Target, a methylated-DNA-[protein]-cysteine S-methyltransferase DNA binding domain-containing protein from Pseudomonadota: MADDARERIWRTVGRIPAGQVATYGQVAREAGLGRRARMVGRALRSLPAGSGVPWHRVVNARGEISLPAGSDSAKEQRRRLETEGVIFREGRIDLAKCRWRPSLDELLWGPPVL

Starting design, a 75-residue minibinder: SDEEAVRIMSRRIAHILRKLVDEGPGELLRKTAKAIRRKIRKRLKLKPEDMERLFRFLDRVLEEALEEAERRARQ

A model of the two together, with the target as the first chain:
């Protein structure tokens, strides 16, 4: 994975506000990587410890946590999202309510996603 | 430089409008394109010929996006 793409993904994810989520596909598109959602997953797994990038705010297209059910990481992701006010119903987040929607001003004038 | 600004803004315009193809009716695409034009005209200081080139690009991307949105609606 090119360093440029990984940094674009990290910066894109860093812009997701608390209480909102983005899908892997949305992050890929926002980072200028087309439909390469697998690159997002790989980039998030390579995050340095203590980076502060809010990896927990990225979920799959169904509004579900992609990590193995019952794993420590899945539990931590759910805990963080719930602390931020995100509500799960039967393991799913209502993306219509919680999905990150960058404003037009952010898209036109905000920092470049490299 | 003005040339780099046009390149960057063209990429952003294409990105914004192409994302919207999946989200809804052509009305949203048209409203968003109108908003983009207004915001660029208000804030970006380019030579007239560069501004015109950028807006022709916007119009081309919008037309392509509307055609794609219509195609998907028929499927």
């Amino acid at each position: 994975m090119a360093d440029d793409a990984r940094e674009r993904i990290w910066r894109t994810v860093g812009r997701i506000p608390a209480g909102q989520v983005a899908t892997y596909g949305q992050v890929a598109r926002e980072a200028g990587l087309g439909r390469r959602a697998r690159m997002v997953g790989r980039a998030l797994r390579s995050l340095p410890a203590g980076s502060g990038v809010p990896w927990h705010r990225v979920v799959n297209a169904r509004g579900e946590i992609s990590l193995p059910a019952g794993s420590d990481s899945a539990k931590e992701q759910r805990r963080r999202l719930e602390t931020e006010g995100v509500i799960f119903r039967e393991g799913r987040i209502d993306l219509a309510k919680c999905r990150w929607r960058p404003s037009l001003d952010e898209l036109l004038w905000g920092p470049p996603v490299l | 430089s003005d040339e780099e600004a046009v390149r960057i803004m063209s990429r952003r315009i294409a990105h914004i409008l192409r994302k919207l193809v999946d989200e809804g009716p052509g009305e949203l695409l048209r409203k968003t394109a109108k908003a983009i034009r207004r915001k660029i005209r208000k804030r970006l200081k380019l030579k007239p010929e560069d501004m015109e080139r950028l807006f022709r690009f916007l119009d081309r991307v919008l037309e392509e996006a509307l055609e794609e949105a219509e195609r998907r609606a028929r499927q």

The site spans two parts of the target: a charged patch at Arg29 and Glu30, and a largely hydrophobic helix bearing Leu104, Leu107, Leu108 and Trp109, which runs into the C-terminal loop. The binder faces it with its first two helices. All structures and binding outcomes here are computational predictions, not measurements.

Round 1 introduces K19L and P48E, and computed binding goes up. In the binder's first helix, Lys19 forms a salt bridge with target Glu30. Leu19 gives this up but packs against target Arg29, Glu30 and Leu107, while binder Thr32 gains contact with target Leu104. Position 48 makes no lasting contact, so the wider nonpolar packing is the likelier cause. Both substitutions enter the working design.

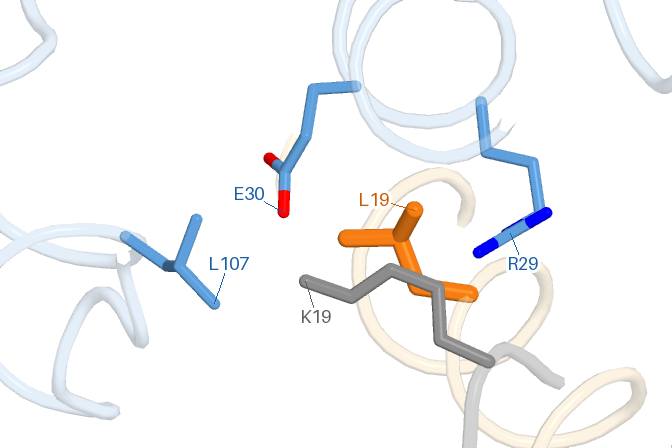
K19L with target Arg29, Glu30 and Leu107, showing the old side chain in gray, the new in orange and target residues in blue. Throughout, dashed lines are the polar contacts of just the one model drawn; some don't hold up in repeat predictions, and the text doesn't count them.

In round 2, L20I and P25R raise computed binding. Binder position 20 stays off the target, and Arg25, in a binder loop, comes near the like charge of target Arg101, so the contacts do not explain the gain. Both are carried forward.

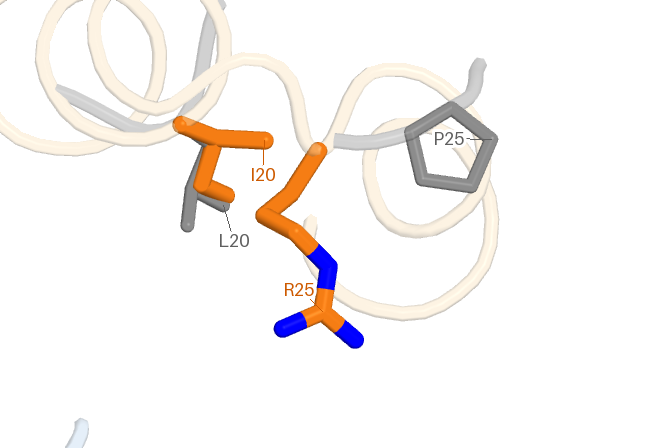
P25R and L20I, with the old binder laid onto the new pose.

Round 3 combines A35M, I36K and R43L, and computed binding falls sharply. The variant cannot be placed reliably on the target. In the working design, which is kept, Ile36 and Arg43 of the second helix rest on target Leu104 and Trp109, respectively, and Ala35 grazes Leu104. A lysine charge beside that leucine is one plausible cost.

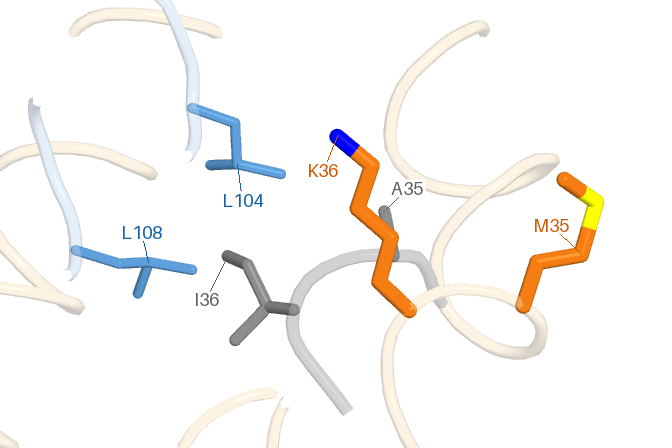
I36K and A35M on the earlier pose, with target Leu104 and Leu108.

With K39R and R43S in round 4, computed binding stays about level. Binder Arg39 keeps the lysine's salt bridge to target Asp105 and its packing on Leu104 and Leu108, as suits another long, positive side chain. Binder Ser43 still meets target Trp109, although binder Thr32 and Leu44 lose their contacts. Neither substitution is adopted.

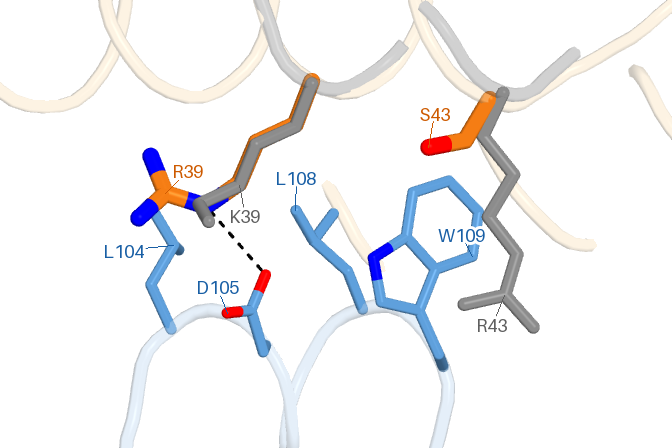
K39R and R43S with target Leu104, Asp105, Leu108 and Trp109.

Round 5 brings R12N, D22E and M51F, and computed binding rises. Like the arginine, binder Asn12 hydrogen-bonds to the backbone of target Leu107, Leu108 and Gly110. Binder Glu22 keeps the aspartate's packing on target Arg29, and position 51 stays outside the interface. Binder Ile8 and Arg11 now reach target Pro112, and binder His15 shifts from target Leu114 to Val113. The shorter asparagine may let the target's tail settle closer, though its effect is not isolated. All three join the working design.

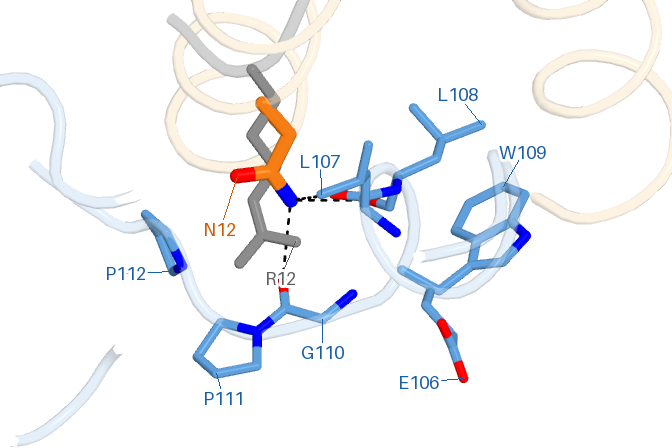
R12N with target residues Glu106 through Pro112.

I16W, A35Y and I36V, in round 6, send computed binding far down, leaving no dependable pose. Binder Ile16 ordinarily sits among target Leu104, Leu107 and Leu108, with binder Ile36 and Ala35 beside Leu104. Two bulky rings may crowd this leucine cluster, while valine offers it less surface. The working design stands.

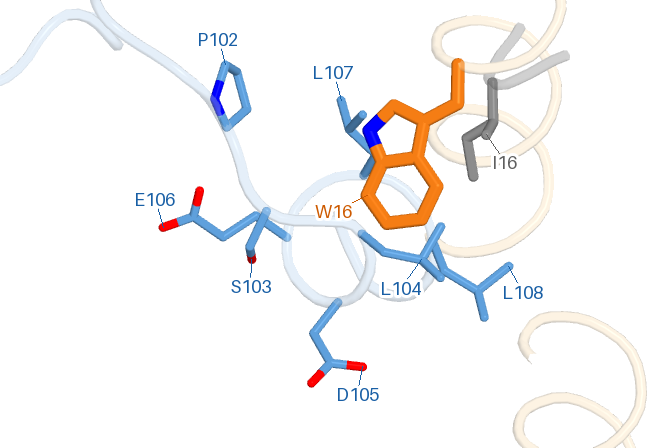
I16W on the earlier pose, with target residues Pro102 through Leu108.

Round 7 pairs L19Y with E23D, and computed binding drops steeply. Where the binder's leucine packs firmly, Tyr19 only brushes target residues, including Glu30, Trp100 and Leu107. Binder Asp23 forms salt bridges with target Arg99 and Arg101, replacing the glutamate's bridge to Arg29, and binder Arg11 leaves target Pro112. The new bridges apparently do not make up for the lost contacts, and the pair is discarded.

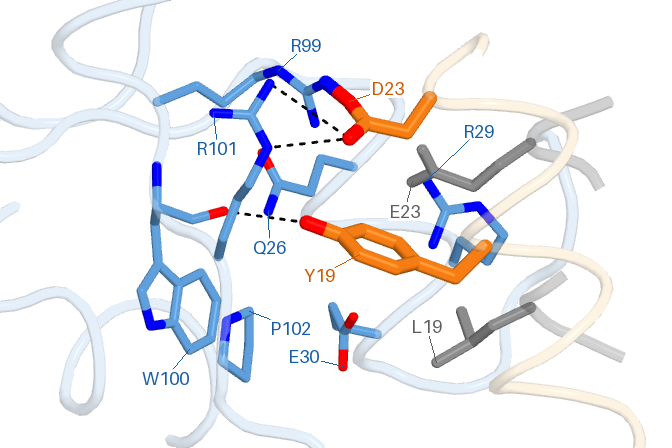
L19Y and E23D with target residues including Arg29, Glu30, Arg99 and Arg101.

In round 8, N12R and I40Q lower computed binding greatly and are set aside. No trustworthy complex emerges. Arginine at binder position 12 is accommodated in earlier designs, which casts some suspicion on Gln40: it puts a polar amide where isoleucine lightly touches target Leu108 and Trp109.

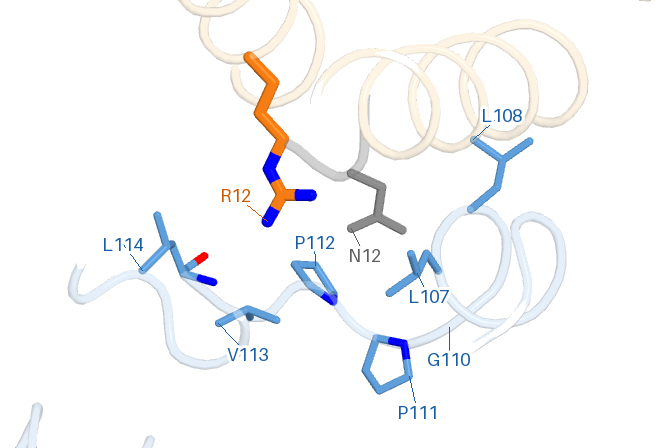
N12R on the earlier pose, with target Leu107, Leu108 and Gly110 through Leu114.

Round 9 tests H15T, E23L and I40S, and computed binding goes far down, with the binder's placement uncertain. The substitutions remove the histidine that hydrogen-bonds to the backbone of target Glu30, the charge that pairs with target Arg29, and a hydrophobic side chain near target Leu108. Any of these could matter, and none is kept.

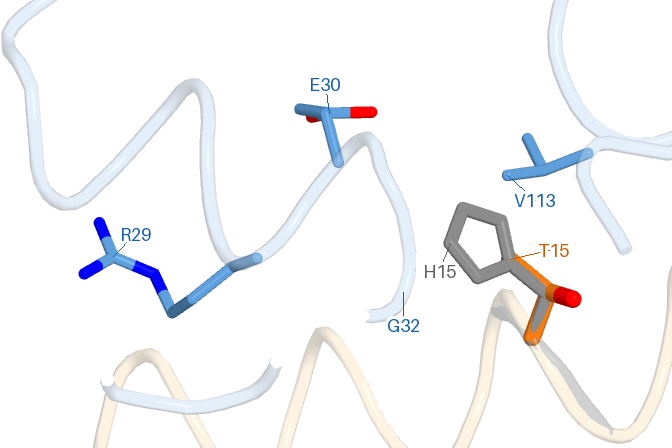
H15T on the earlier pose, with target Arg29, Glu30, Gly32 and Val113.

H15S and R43L follow in round 10, with a large fall in computed binding and no reliable pose. Binder His15 spans target Glu30 and Val113, a gap serine is probably too small to fill. Replacing binder Arg43 beside target Trp109 may also contribute. The working design is unchanged.

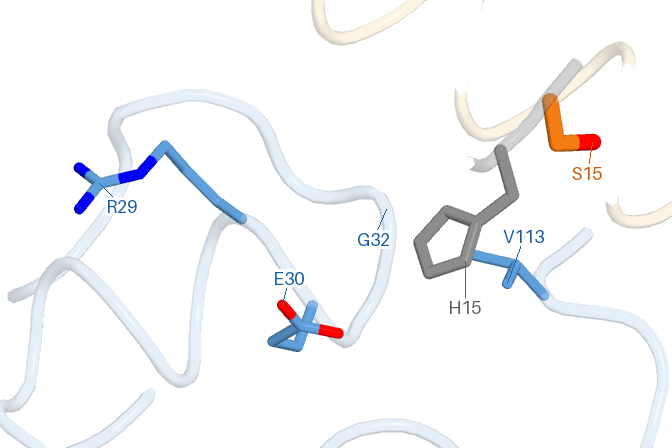
H15S with target Arg29, Glu30, Gly32 and Val113.

Round 11 restores two starting residues through N12R and L19K, and computed binding declines sharply. Binder Arg12 keeps the backbone hydrogen bonds, but its neighbors Ile8 and Arg11 lose target Pro112. Binder Lys19 only skims target Glu30, without the leucine's packing on Arg29 and Leu107. Both parts of the site seem less well covered, and the variant is dropped.

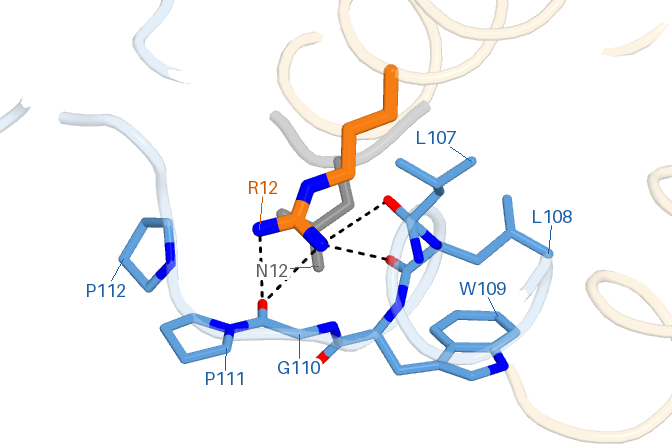
N12R with target residues Leu107 through Pro112.

Under I8L, E22Y and E23L in round 12, computed binding goes down heavily, and the model finds no convincing arrangement. Both binder glutamates beside target Arg29 are gone, plausibly removing a favorable attraction, and the side chain on target Pro112 changes shape. None is carried forward.

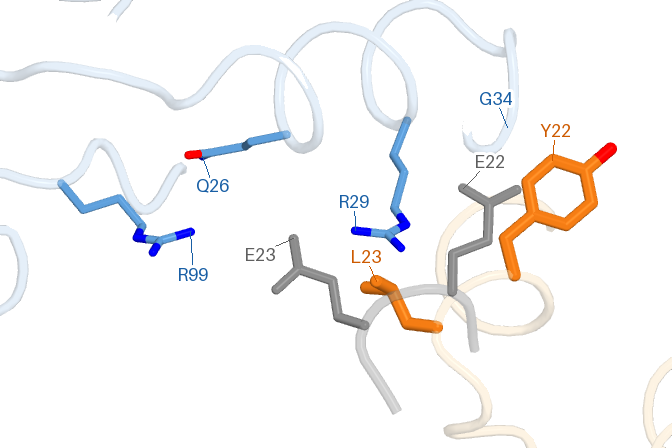
E22Y and E23L with target Gln26, Arg29, Gly34 and Arg99.

Round 13 applies N12R, L19K and E27K, and computed binding ends far below that of the working design, which is retained. Binder Lys19 recovers its salt bridge with target Glu30, and binder position 27 has no stable contact. As in round 11, packing on target Pro112 and the hydrogen bond from binder His15 to the Glu30 backbone disappear, and the bridge appears unable to compensate.

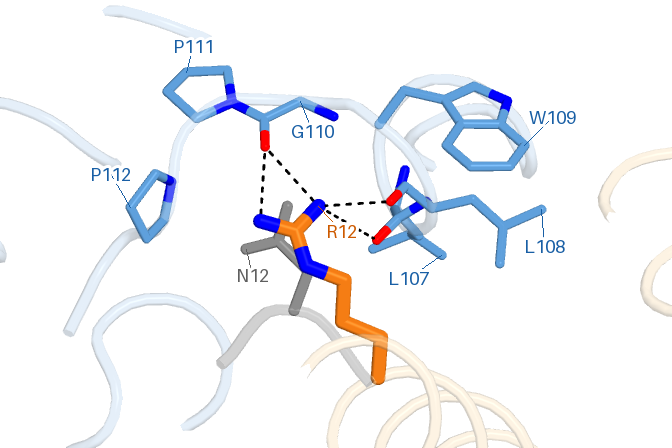
N12R beside the target stretch from Leu107 to Pro112.

In round 14, E22S and R43S cut computed binding steeply and are rejected. The serines still touch target Arg29 and Trp109, respectively, but binder Leu19 loses target Leu107. Since R43S is tolerated alongside K39R in round 4, the missing negative charge at position 22 is a candidate, though the contacts scarcely explain so large a fall.

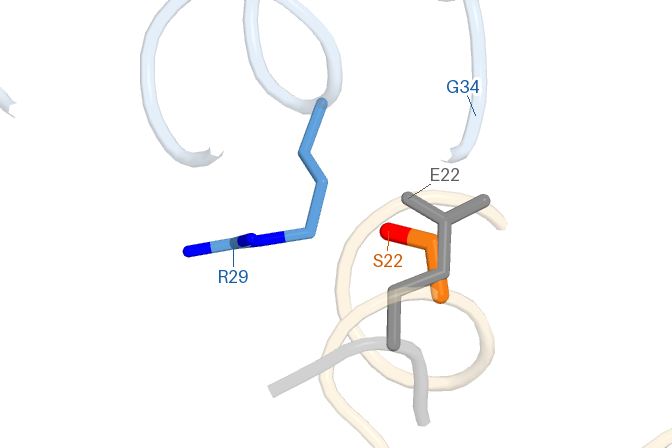
E22S with target Arg29 and Gly34.

Round 15 makes I8F, E22R and E23D, and computed binding goes down by a wide margin. Binder Phe8 holds target Pro112, but Arg22 hardly reaches target Arg29, Asp23 has no lasting partner, and binder Leu19 and His15 lose packing on the charged patch. Charge repulsion and a shorter acid may together loosen this end. The working design stays.

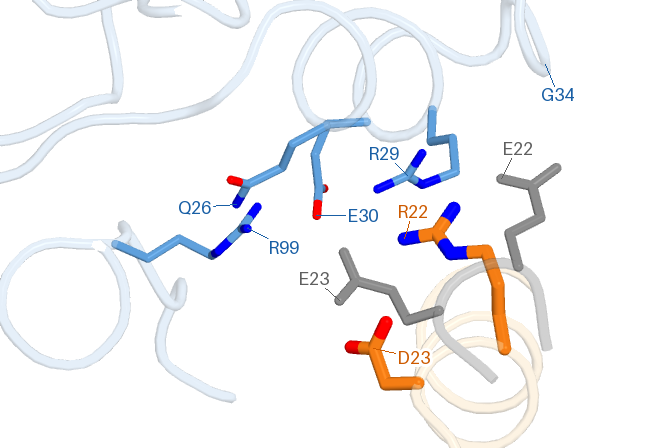
E22R and E23D with target Gln26, Arg29, Glu30, Gly34 and Arg99.

With N12R, R18Q and I20L in round 16, computed binding goes down. Binder Gln18 loses the arginine's faint contact with target Gly32, and position 20 remains off the interface. Binder Arg12 keeps the hydrogen bonds, yet packing on target Pro112 is lost and binder His15 moves from target Val113 back to Leu114. This reverses the shift of round 5, supporting the inference that asparagine suits the target's tail. The variant is not kept.

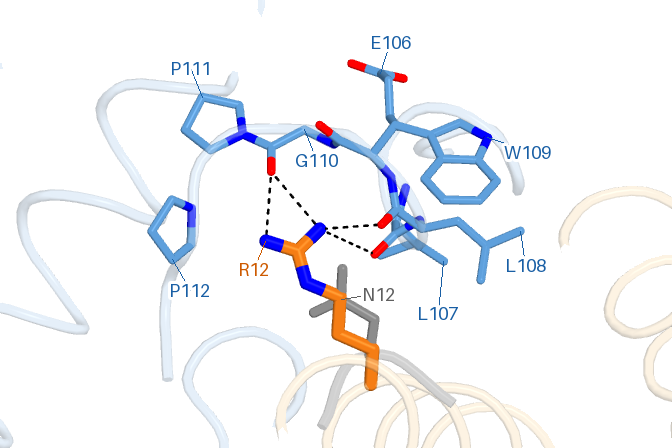
N12R with target residues Glu106 through Pro112.

Round 17 tries N12P and L19M, and computed binding drops greatly, with no credible pose. Proline cannot donate the asparagine's hydrogen bonds to the target backbone and probably distorts the binder's first helix. The effect of methionine beside target Arg29, Glu30 and Leu107 cannot be separated from this. Both are discarded.

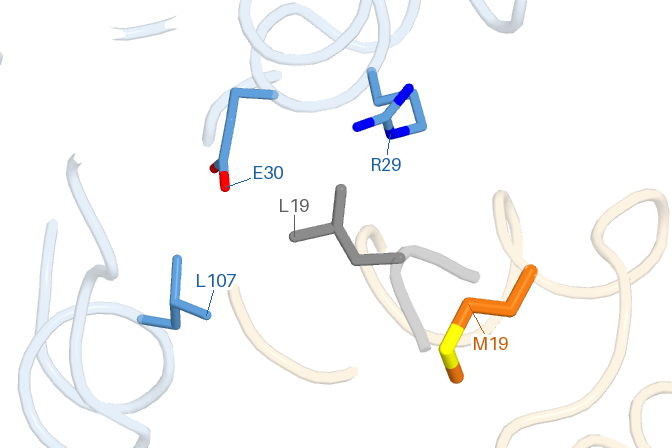
L19M on the earlier pose, with target Arg29, Glu30 and Leu107.

In round 18, E22D, E23N and I40N take computed binding far down, and the complex is poorly defined. Beside target Arg29, one binder acid is shortened and the other neutralized, while binder position 40 turns polar near target Leu108 and Trp109. Either region could be responsible, and the working design is retained.

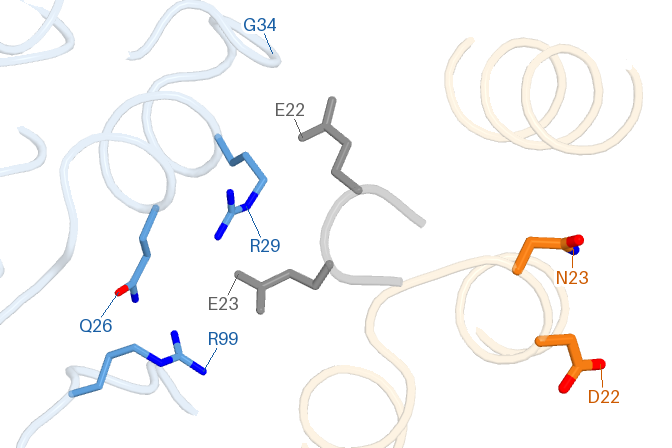
E23N and E22D on the earlier pose, with target Gln26, Arg29, Gly34 and Arg99.

The best design is that of round 5, carrying R12N, K19L, L20I, D22E, P25R, P48E and M51F. Its computed binding is far above the starting design's, and its interface is confidently predicted.

Final design: SDEEAVRIMSRNIAHILRLIVEEGRGELLRKTAKAIRRKIRKRLKLKEEDFERLFRFLDRVLEEALEEAERRARQ

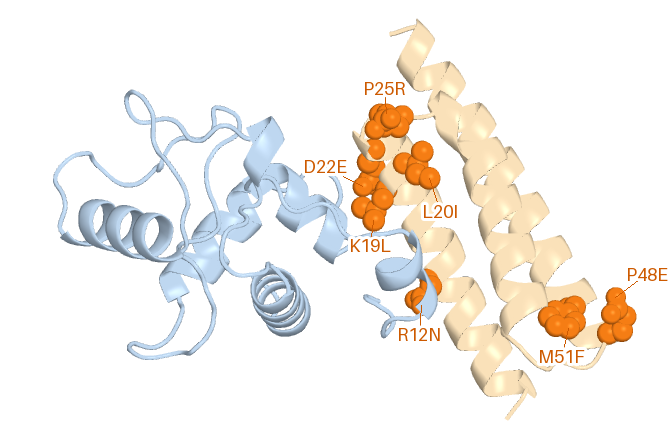
The final complex, with the target pale blue, the binder pale orange and side chains that differ from the start as orange spheres.

The predictions favor a binder that covers the target's leucine cluster and Trp109 with aliphatic side chains, notably Met9, Ile16 and Ile36, with lysine or arginine at position 39 to pair with target Asp105. At binder position 12 they favor asparagine, a compact donor to the target backbone that appears to let binder Ile8 and Arg11 reach target Pro112. Against target Arg29 and Glu30, they favor binder His15, Leu19 and glutamates at 22 and 23.

They disfavor variants with proline or a restored arginine at binder position 12, small residues at 15, large aromatics at 16 or 19, lysine at 19 or 36, polar residues at 40, or replacements for either glutamate. Because every round changes several residues, these preferences are inferred from combinations.